A binder for this site on an annexin from Mortierellaceae faces a mixed surface of helices and loops, where nonpolar side chains lie among acidic, basic and neutral polar ones. Covering nonpolar groups can drive association, but any polar group stripped of water needs a new partner.

Target sequence: MAPAIPPELTFDLQNIHTAIGYAVADQEALVNIIGRREYQQLVTIARQYKASYGVDLSAELDRKIIGSLGSLLAGACQHKVIAEVQYLHKAGKSNRKYETLRKKDTAIEVFCEILVGSTSEEIEELKEAYTAVHQSDLKEHVLSFCKLEETKKFFTAILEPKEEKPFENLEESIEKLRKLLEEAKDLNKTLEYISSLTTAQVHTLVRTYNSIHRKAHVVTTIEKNFTHKGEILDLLLYTVMQGADPARHVALRFEESMEGLGTNEDHLSRLVIRNRGKFMEKVKAAYHMDYNRTLADRIRGDTSGLYSHLVCHLIHQTI

Starting design, a 64-residue minibinder: MSDEEIEDLAVQLAAYILYVALDRDRDDRDDRDDDRDDEDDRSMARSAREAAQEFLNRMRRRRR

Predicted complex (target, then binder):
């Protein structure tokens, strides 16, 4: 049996139902109620909403509220695994409404965001959940978007179950990386090596390398030695940056979602939904350090209206 | 993941599986006058709950 919910969430549940039920949903009320709550409270509210009213809260929010605001409200009330399965499935698909008017992520970019840096356990959860929802294989789905054999090898390796273990000889592993980067200068073999490691191993390898080679940070060495831009270089940089400092890397992706002409609201929303809670405090600190302004101020400057308010609420979730 | 979080995931997963199944079925029926009857909807909902329960059972075994 589902546990009873706290009285204050019961009022939230009822008020959300009322706000959705108007002919035109009361969007301001929804942003105020949903934006004020922590992730776990919202998932609890969504469970009780289904139990009390017979419909899925996230589906109703997305149906009743058009655009990025509706999608973000819906995502805020979803369990993270479900949101990620949704993002993986929809990656690379046409926006039904305004495809040509907004910046769009490639499918490969979305797959990287969700899969790179995840633990073996998290990846297995995603694979099983994807099969349960779509009755198809996540690996086959991801690989169907890969045009290069090297990209196929990369995602095959990322998706492969790996034993969590430390390096047998870290010094040899560091030397292997150095030789690939500085002597062979072989982008494909470097990516193949990095992708064969667990997330914890990549973190250890990259951070130890950087500690030893203070003037020759791994990212700097990669950029110096591999001058041709391309998908393979992007995959390597993504993996190394995520391994070195996840919070700083996510902060960079927040900036990327907002820099240039217009805001990539789908990317921004995905970053908020996937990184909210305790980890977001580290992201906000890294953002302030690297860009000399708060993440909230950056968001307010590049977004507007209730969407902007909701994003700013969600980045302040702590648990 | 706590037992409460796992249960919340299972409930939402069942609902989302059903949502995806109904969305697919609606698209297939655009060219027909016949609507899906209540037995088809109950069958999809049962299948969604069964899939979510199987996922939950695997998660609990793995997290032991």
């Amino acid at each position: 049996m589902a546990p009873a919910i706290p009285p204050e969430l019961t009022f939230d549940l009822q008020n959300i139902h009322t706000a959705i039920g108007y002919a035109v949903a009361d969007q301001e009320a929804l942003v105020n109620i949903i934006g004020r709550r922590e992730y776990q409270q919202l998932v609890t509210i969504a469970r009780q909403y289904k139990a009390s009213y017979g419909v899925d809260l996230s589906a109703e929010l997305d149906r009743k509220i058009i655009g990025s605001l509706g999608s973000l409200l819906a995502g805020a009330c979803q369990h993270k695994v479900i949101a990620e399965v949704q993002y993986l499935h929809k990656a690379g698909k046409s926006n039904r409404k305004y495809e040509t008017l907004r910046k769009k992520d490639t499918a490969i970019e979305v797959f990287c965001e969700i899969l790179v840096g995840s633990t073996s356990e998290e990846i297995e959860e995603l694979k099983e959940a994807y099969t349960a929802v779509h009755q198809s294989d996540l690996k086959e789905h991801v690989l169907s978007f890969c045009k290069l054999e090297e990209t196929k090898k990369f995602f095959t390796a990322i998706l492969e179950p790996k034993e969590e273990k430390p390096f047998e000889n870290l010094e040899e592993s560091i030397e292997k990386l150095r030789k690939l980067l500085e002597e062979a200068k072989d982008l494909n073999k470097t990516l193949e090596y990095i992708s064969s490691l667990t997330t914890a191993q990549v973190h250890t390898l990259v951070r130890t390398y950087n500690s030893i080679h203070r003037k020759a940070h791994v990212v700097t060495t990669i950029e110096k030695n591999f001058t041709h831009k391309g998908e393979i270089l992007d995959l390597l940089l993504y993996t190394v940056m995520q391994g070195a400092d996840p919070a700083r890397h996510v902060a960079l992706r927040f900036e990327e979602s907002m820099e240039g002409l217009g805001t990539n609201e789908d990317h921004l929303s995905r970053l908020v939904i996937r990184n909210r809670g305790k980890f977001m405090e580290k992201v906000k600190a890294a953002y302030h350090m690297d860009y000399n302004r708060t993440l909230a101020d950056r968001i307010r400057g590049d977004t507007s209206g209730l969407y902007s308010h909701l994003v700013c609420h969600l980045i302040h979730q702590t648990i | 993941m706590s037992d409460e979080e796992i249960e919340d995931l299972a409930v939402q997963l069942a609902a989302y599986i059903l949502y995806v199944a109904l969305d697919r079925d609606r698209d297939d029926r655009d060219d027909r006058d016949d609507d899906r009857d209540d037995e088809d909807d109950r069958s999809m909902a049962r299948s969604a709950r069964e899939a979510a329960q199987e996922f939950l059972n695997r998660m609990r075994r793995r997290r032991r």

All structures and effects on binding here are computed, not measured, and reflect how a structure prediction model judges the interface.

## Variant 1: positions 1, 13 and 58

The starting design has no reliable placement on the target, so its contacts are unknown. What follows from swapping its Met1 to His at the terminus, Leu13 to Arg in helix 1 and Arg58 to Leu in helix 2?

Prediction: The variant ranks lower, and the starting design stays. Neither docks convincingly, so contacts cannot explain the difference.

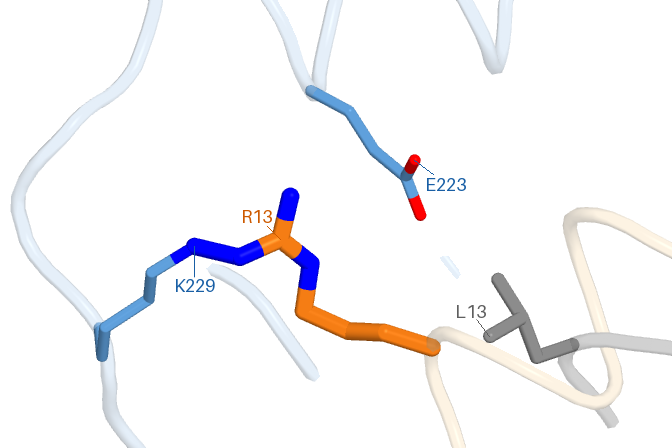
Leu13 to Arg, with the old binder overlaid on the new pose, the old side chain gray, the new one orange, and target Glu223 and Lys229 blue. Each close-up shows one of several predicted models, with close polar atoms joined by dashes; some don't hold up in repeat predictions, and the text doesn't count them.

## Variant 2: positions 9, 11 and 59

Again with no contacts to go on, how does the starting design respond to Leu9 to Lys and Val11 to Leu in helix 1, plus Met59 to Trp in helix 2?

Prediction: Predicted affinity decreases, and the swaps are dropped. The placement remains uncertain, and no single swap can be blamed.

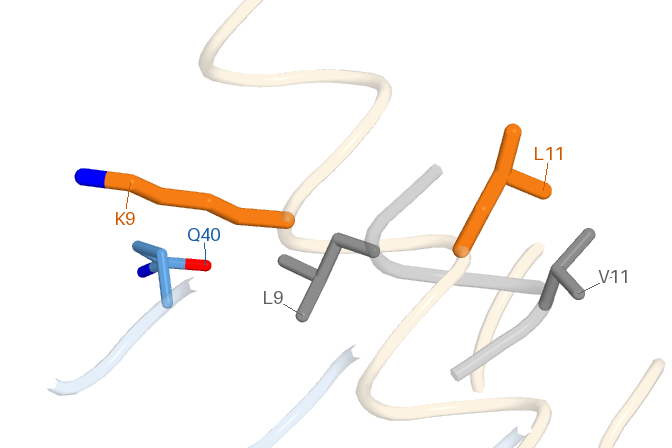
Leu9 to Lys and Val11 to Leu with target Gln40, the old binder overlaid on the new pose.

## Variant 3: position 5

Binder Glu5, early in helix 1, has no known partner. What does Glu5 to Phe do?

Prediction: This variant ranks higher and becomes the best design so far. The binder now takes a defined position, with Phe5 against target Tyr39, Gln40, Val43 and His79. The ring probably helps by covering nonpolar surface there.

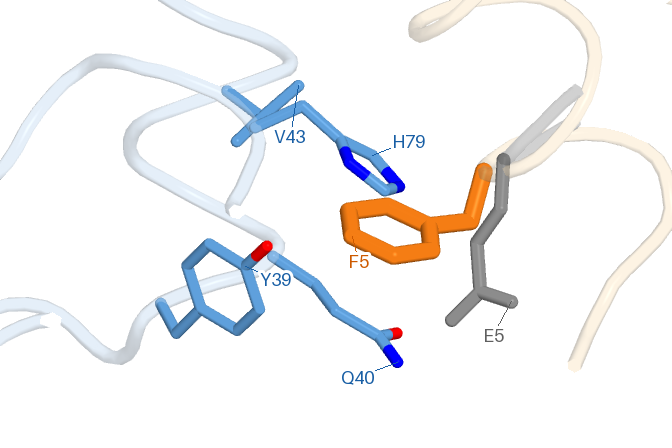
Glu5 to Phe with target Tyr39, Gln40, Val43 and His79.

## Variant 4: position 17

In helix 1, binder Ile17 rests on target Ala132 and Val133. How does Ile17 to Ala fare?

Prediction: The swap is predicted to be damaging and is not kept. The binder loses its reliable placement, which suggests that this design depends on the nonpolar contact made by isoleucine.

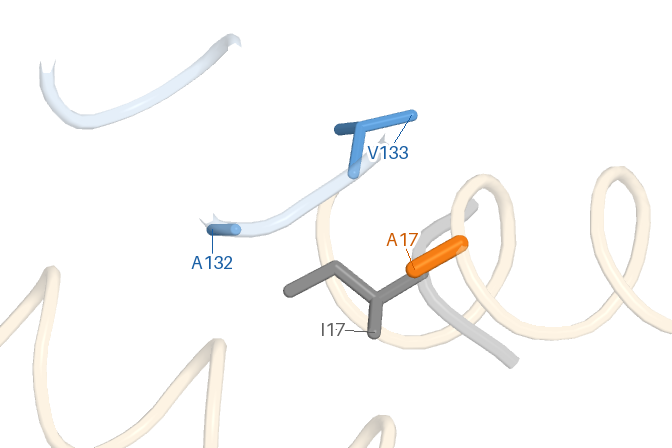
Ile17 to Ala with target Ala132 and Val133.

## Variant 5: positions 4, 51 and 55

Binder Glu4 in helix 1 and Ala51 in helix 2 have no consistent partners, while Phe55 in helix 2 lies against target Glu125, Glu128 and Ala129. What comes of Glu4 to Arg, Ala51 to Arg and Phe55 to Leu?

Prediction: The variant is predicted to bind more weakly and is set aside. Its position on the target becomes uncertain. Losing the aromatic ring may matter, but either arginine could also be responsible.

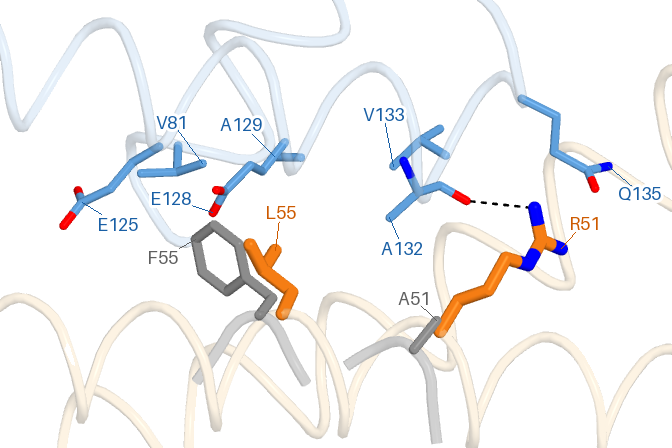
Phe55 to Leu and Ala51 to Arg with target residues including Glu125, Glu128, Ala129 and Ala132.

## Variant 6: position 63

Binder Arg63, at the end of helix 2, forms salt bridges with target Glu121 and Glu125. What is the effect of Arg63 to Gln?

Prediction: Predicted affinity decreases, so Arg63 stays. No dependable binding mode remains, plausibly because neutral glutamine cannot supply the charge pairing that helps hold this design.

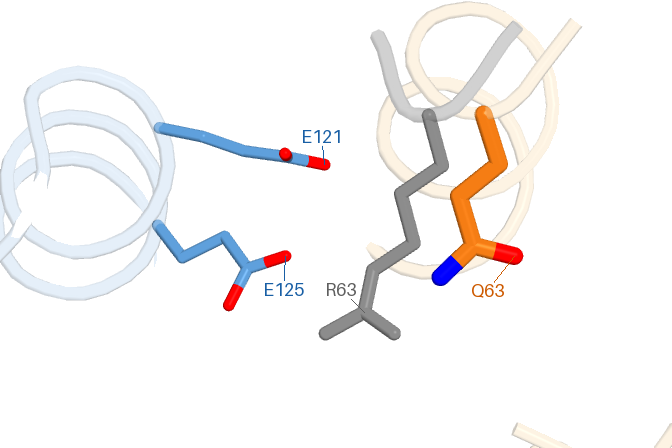
Arg63 to Gln with target Glu121 and Glu125.

## Variant 7: position 8

Binder Asp8 in helix 1 touches target Val43 and forms a salt bridge with target Arg47. Where does Asp8 to Phe rank?

Prediction: It ranks far higher and is carried forward. Phe8 nestles among target Val43, Ala46, Arg47, Gln78 and His79. Binder Glu4 gains hydrogen bonds to target Gln40 and Thr44, plus contact with Val43. Binder Phe5, Val11 and Tyr16 lose their links to target His79, Arg47 and Gln86, respectively. Burying a ring here seems to outweigh both these losses and the salt bridge.

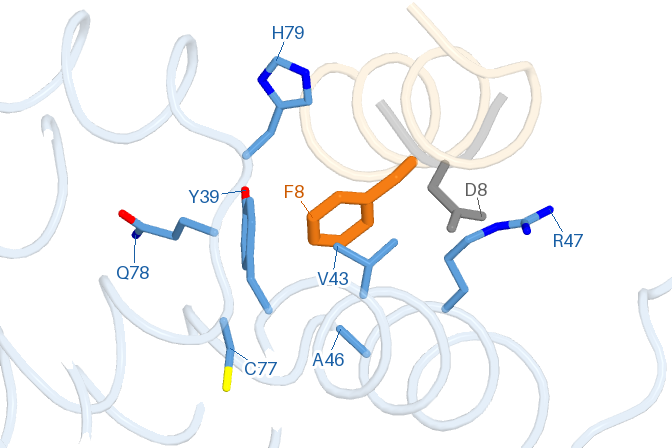
Asp8 to Phe with target residues including Val43, Ala46, Arg47, Gln78 and His79.

## Variant 8: position 7

Next door, binder Glu7 makes a salt bridge with target Arg47. What happens with Glu7 to Gln?

Prediction: The variant is predicted to bind more weakly, and Glu7 is retained. Gln7 only grazes target Arg47. Since the two side chains are similar in size, the missing charge is the likely cause.

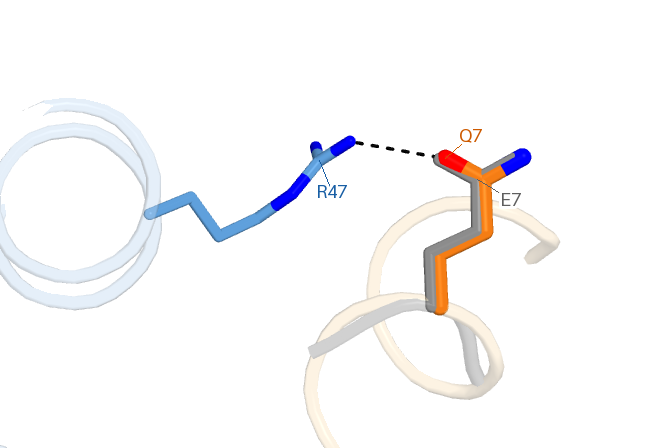
Glu7 to Gln with target Arg47.

## Variant 9: position 21

Binder Ala21 in helix 1 makes no lasting contact with the target. How does Ala21 to Arg compare?

Prediction: It ranks lower than the best design so far and is dropped. Arg21 just reaches target Ala132 and Gln135. Meanwhile, binder Gln12 loses its hydrogen bond to target Ser58 and its contact with Ile82, and binder Leu13 leaves target Ala129. The marginal new contacts apparently do not repay these losses.

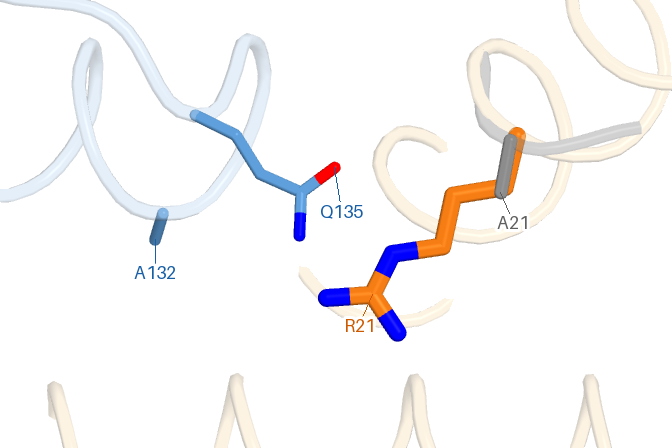
Ala21 to Arg with target Ala132 and Gln135.

## Variant 10: positions 17, 21 and 56

Binder Ile17 sits on target Ala132 and Val133, while binder Ala21 and, in helix 2, Leu56 have no regular partners. What results from combining Ile17 to Ala, Ala21 to Arg and Leu56 to Gly?

Prediction: Predicted affinity increases, and all three swaps are kept. Ala17 only brushes its old partners, but Arg21 hydrogen-bonds to the backbone of target Ala132 and Val133 and lies along Gln135. Gly56 stays off the interface. Binder Leu13 gains contact with target Ala132 and Val133, and binder Val20 with target His134. Binder Glu4 parts from target Val43 and Thr44, and binder Gln12 from target Ser58.

Two of these swaps rank lower alone, so a smaller residue 17 may make room for Arg21 one turn away. That is only an inference, since Gly56 is never isolated and the lone Ala17 variant lacks Phe8.

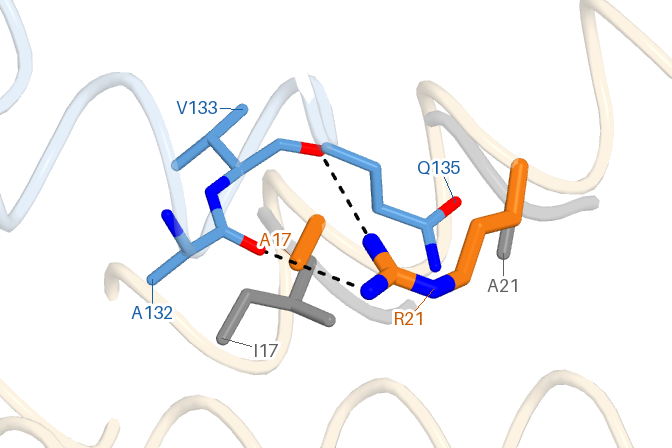
Ile17 to Ala and Ala21 to Arg with target Ala132, Val133 and Gln135.

## Variant 11: positions 13, 15 and 62

In helix 1, binder Leu13 contacts target Ile82, Ala129, Ala132 and Val133, and binder Ala15 meets target Asp56. Binder Arg62 in helix 2 pairs with target Glu128. What do Leu13 to Tyr, Ala15 to Lys and Arg62 to Lys do together?

Prediction: The variant ranks far lower and is discarded. It no longer docks reliably. Tyrosine may be too bulky for leucine's nonpolar niche, although the lysines could contribute too.

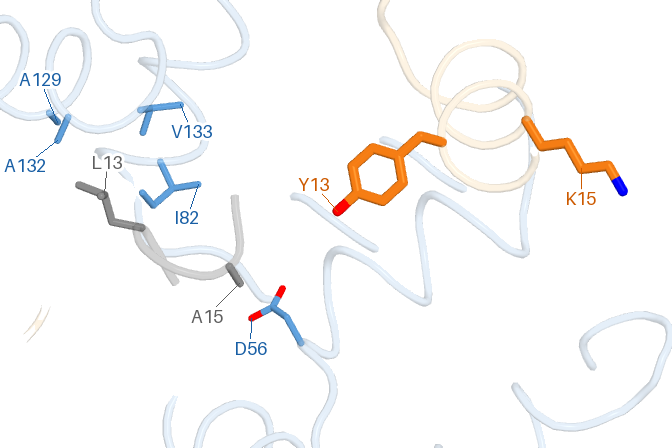
Leu13 to Tyr and Ala15 to Lys, overlaid on the earlier design's pose, with target Asp56, Ile82, Ala129, Ala132 and Val133.

## Variant 12: position 16

Binder Tyr16 in helix 1 leans on target Gln86 and Val133. How does the design respond to Tyr16 to Glu?

Prediction: The swap is predicted to be severely damaging, so Tyr16 remains. The binder has no clear placement, probably because glutamate removes the ring's packing and brings a charge beside nonpolar surface.

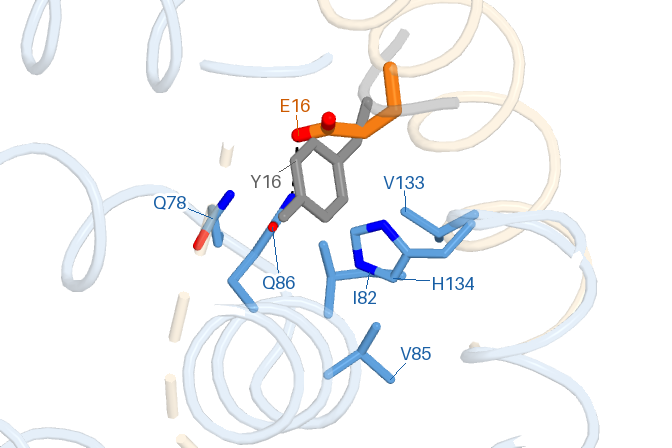
Tyr16 to Glu with target residues including Ile82, Val85, Gln86 and Val133.

## Variant 13: position 24

Late in helix 1, binder Arg24 hydrogen-bonds to target Gln135. What follows from Arg24 to Lys?

Prediction: Predicted affinity is about the same, and the swap is not adopted. Lys24 has no steady partner, suggesting that the hydrogen bond contributes little.

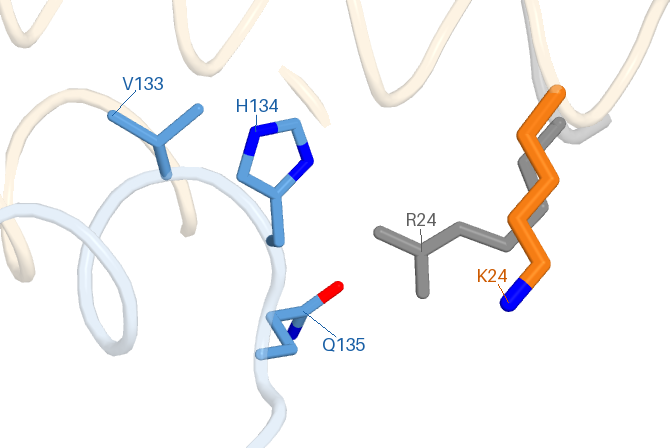
Arg24 to Lys with target Val133, His134 and Gln135.

## Variant 14: position 58

Binder Arg58 in helix 2 makes glancing contact with target Glu128. What is the effect of Arg58 to Ala?

Prediction: The swap is predicted to be tolerated without clear gain, leaving the best design so far unchanged. Ala58 also skims target Glu128, and binder Gln12 loses a hydrogen bond to target Asp56. This arginine appears to be peripheral.

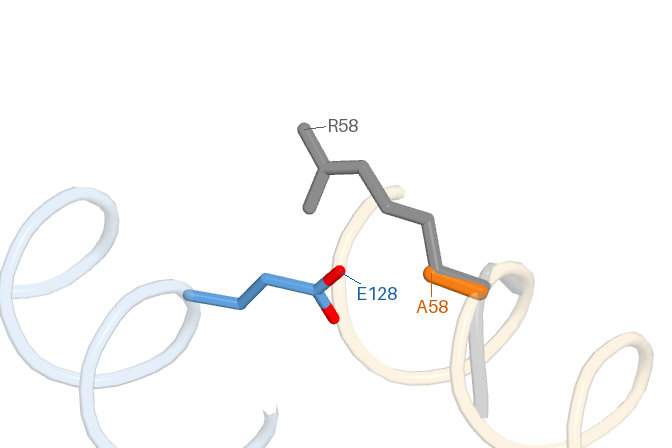
Arg58 to Ala with target Glu128.

## Variant 15: positions 4, 24 and 47

Binder Glu4 rests against target Arg47. Target Gln135 has a hydrogen bond with binder Arg24 and a light touch from binder Ser47 in helix 2. How do Glu4 to Gln, Arg24 to Asn and Ser47 to His fare?

Prediction: Together they rank lower and are not kept. Gln4 still meets target Arg47, but Asn24 and His47 have no stable contacts. Binder Arg21 gains a hydrogen bond to target Gln135, while binder Ala51 leaves target Ala132. That lost packing or the lost charge at position 4 could explain the drop.

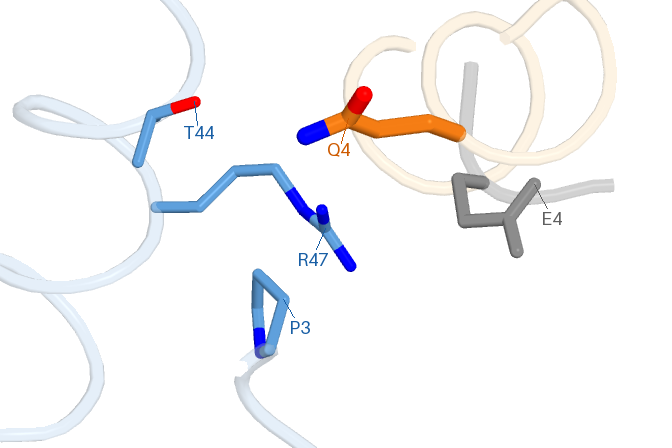
Glu4 to Gln with target Pro3, Thr44 and Arg47.

## Variant 16: positions 5, 15 and 24

Along helix 1, binder Phe5 covers target Tyr39 and Val43, binder Ala15 touches target Asp56, and binder Arg24 hydrogen-bonds to target Gln135. What comes of Phe5 to Asp, Ala15 to Asp and Arg24 to Lys?

Prediction: The variant is predicted to bind more tightly, and all three swaps are kept. Asp5 hydrogen-bonds to target His79. Asp15 forms a salt bridge with target Lys50, despite lying against the like charge of target Asp56, and Lys24 grazes target His134. Because Arg24 to Lys alone changes little, the aspartates' new pairings are the likelier cause, though their shares cannot be separated.

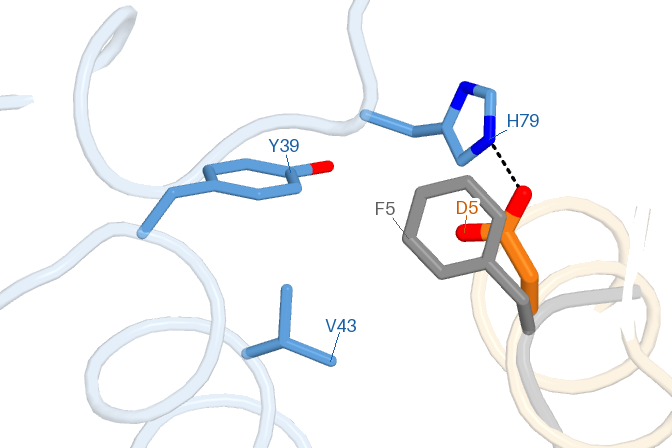
Phe5 to Asp with target Tyr39, Val43 and His79.

## What this target wants

Variant 16 is the best overall and ranks far higher than the start. Its net swaps are Glu5 to Asp, Asp8 to Phe, Ala15 to Asp, Ile17 to Ala, Ala21 to Arg, Arg24 to Lys and Leu56 to Gly.

Final sequence: MSDEDIEFLAVQLADYALYVRLDKDRDDRDDRDDDRDDEDDRSMARSAREAAQEFGNRMRRRRR

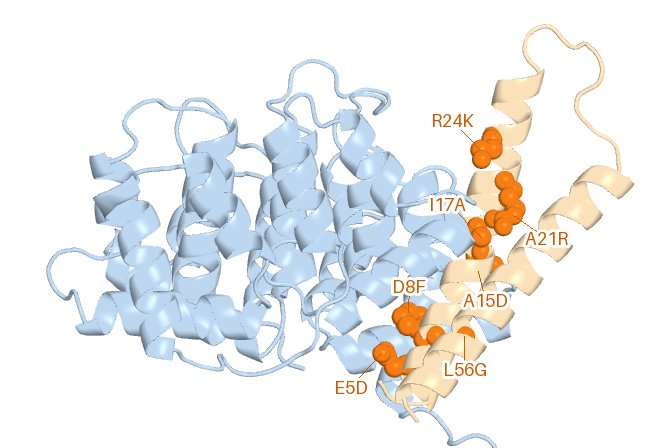
The final complex, with the target pale blue, the binder pale orange and side chains that differ from the start as orange spheres.

The predictions favor a nonpolar face on binder helix 1. The clearest evidence is for aromatic rings at position 8, beside target Val43, Ala46 and Arg47, and at position 16, against target Gln86 and Val133. Binder Leu9, Leu13 and Val20 extend this face, while helix 2 adds Ala51, Phe55 and Met59, none of them tested alone.

Around that core, the predictions favor matched polar groups. These include acids at binder positions 4 and 7 near target Arg47, aspartates at 5 and 15 for target His79 and Lys50, and arginine at 62 for target Glu128. Binder Gln12 hydrogen-bonds to target Asp56 and the backbone of Cys77 and His79. Binder Arg21 also reaches the target backbone, but is favored only alongside Ala17 and Gly56.

The predictions argue against an acid at binder position 16, against shrinking Ile17 alone, and against neutralizing Glu7 or Arg63, although neither holds a steady contact in the final model. Tyrosine or arginine at 13 and leucine at 55 are also suspect, on the evidence of combined swaps only.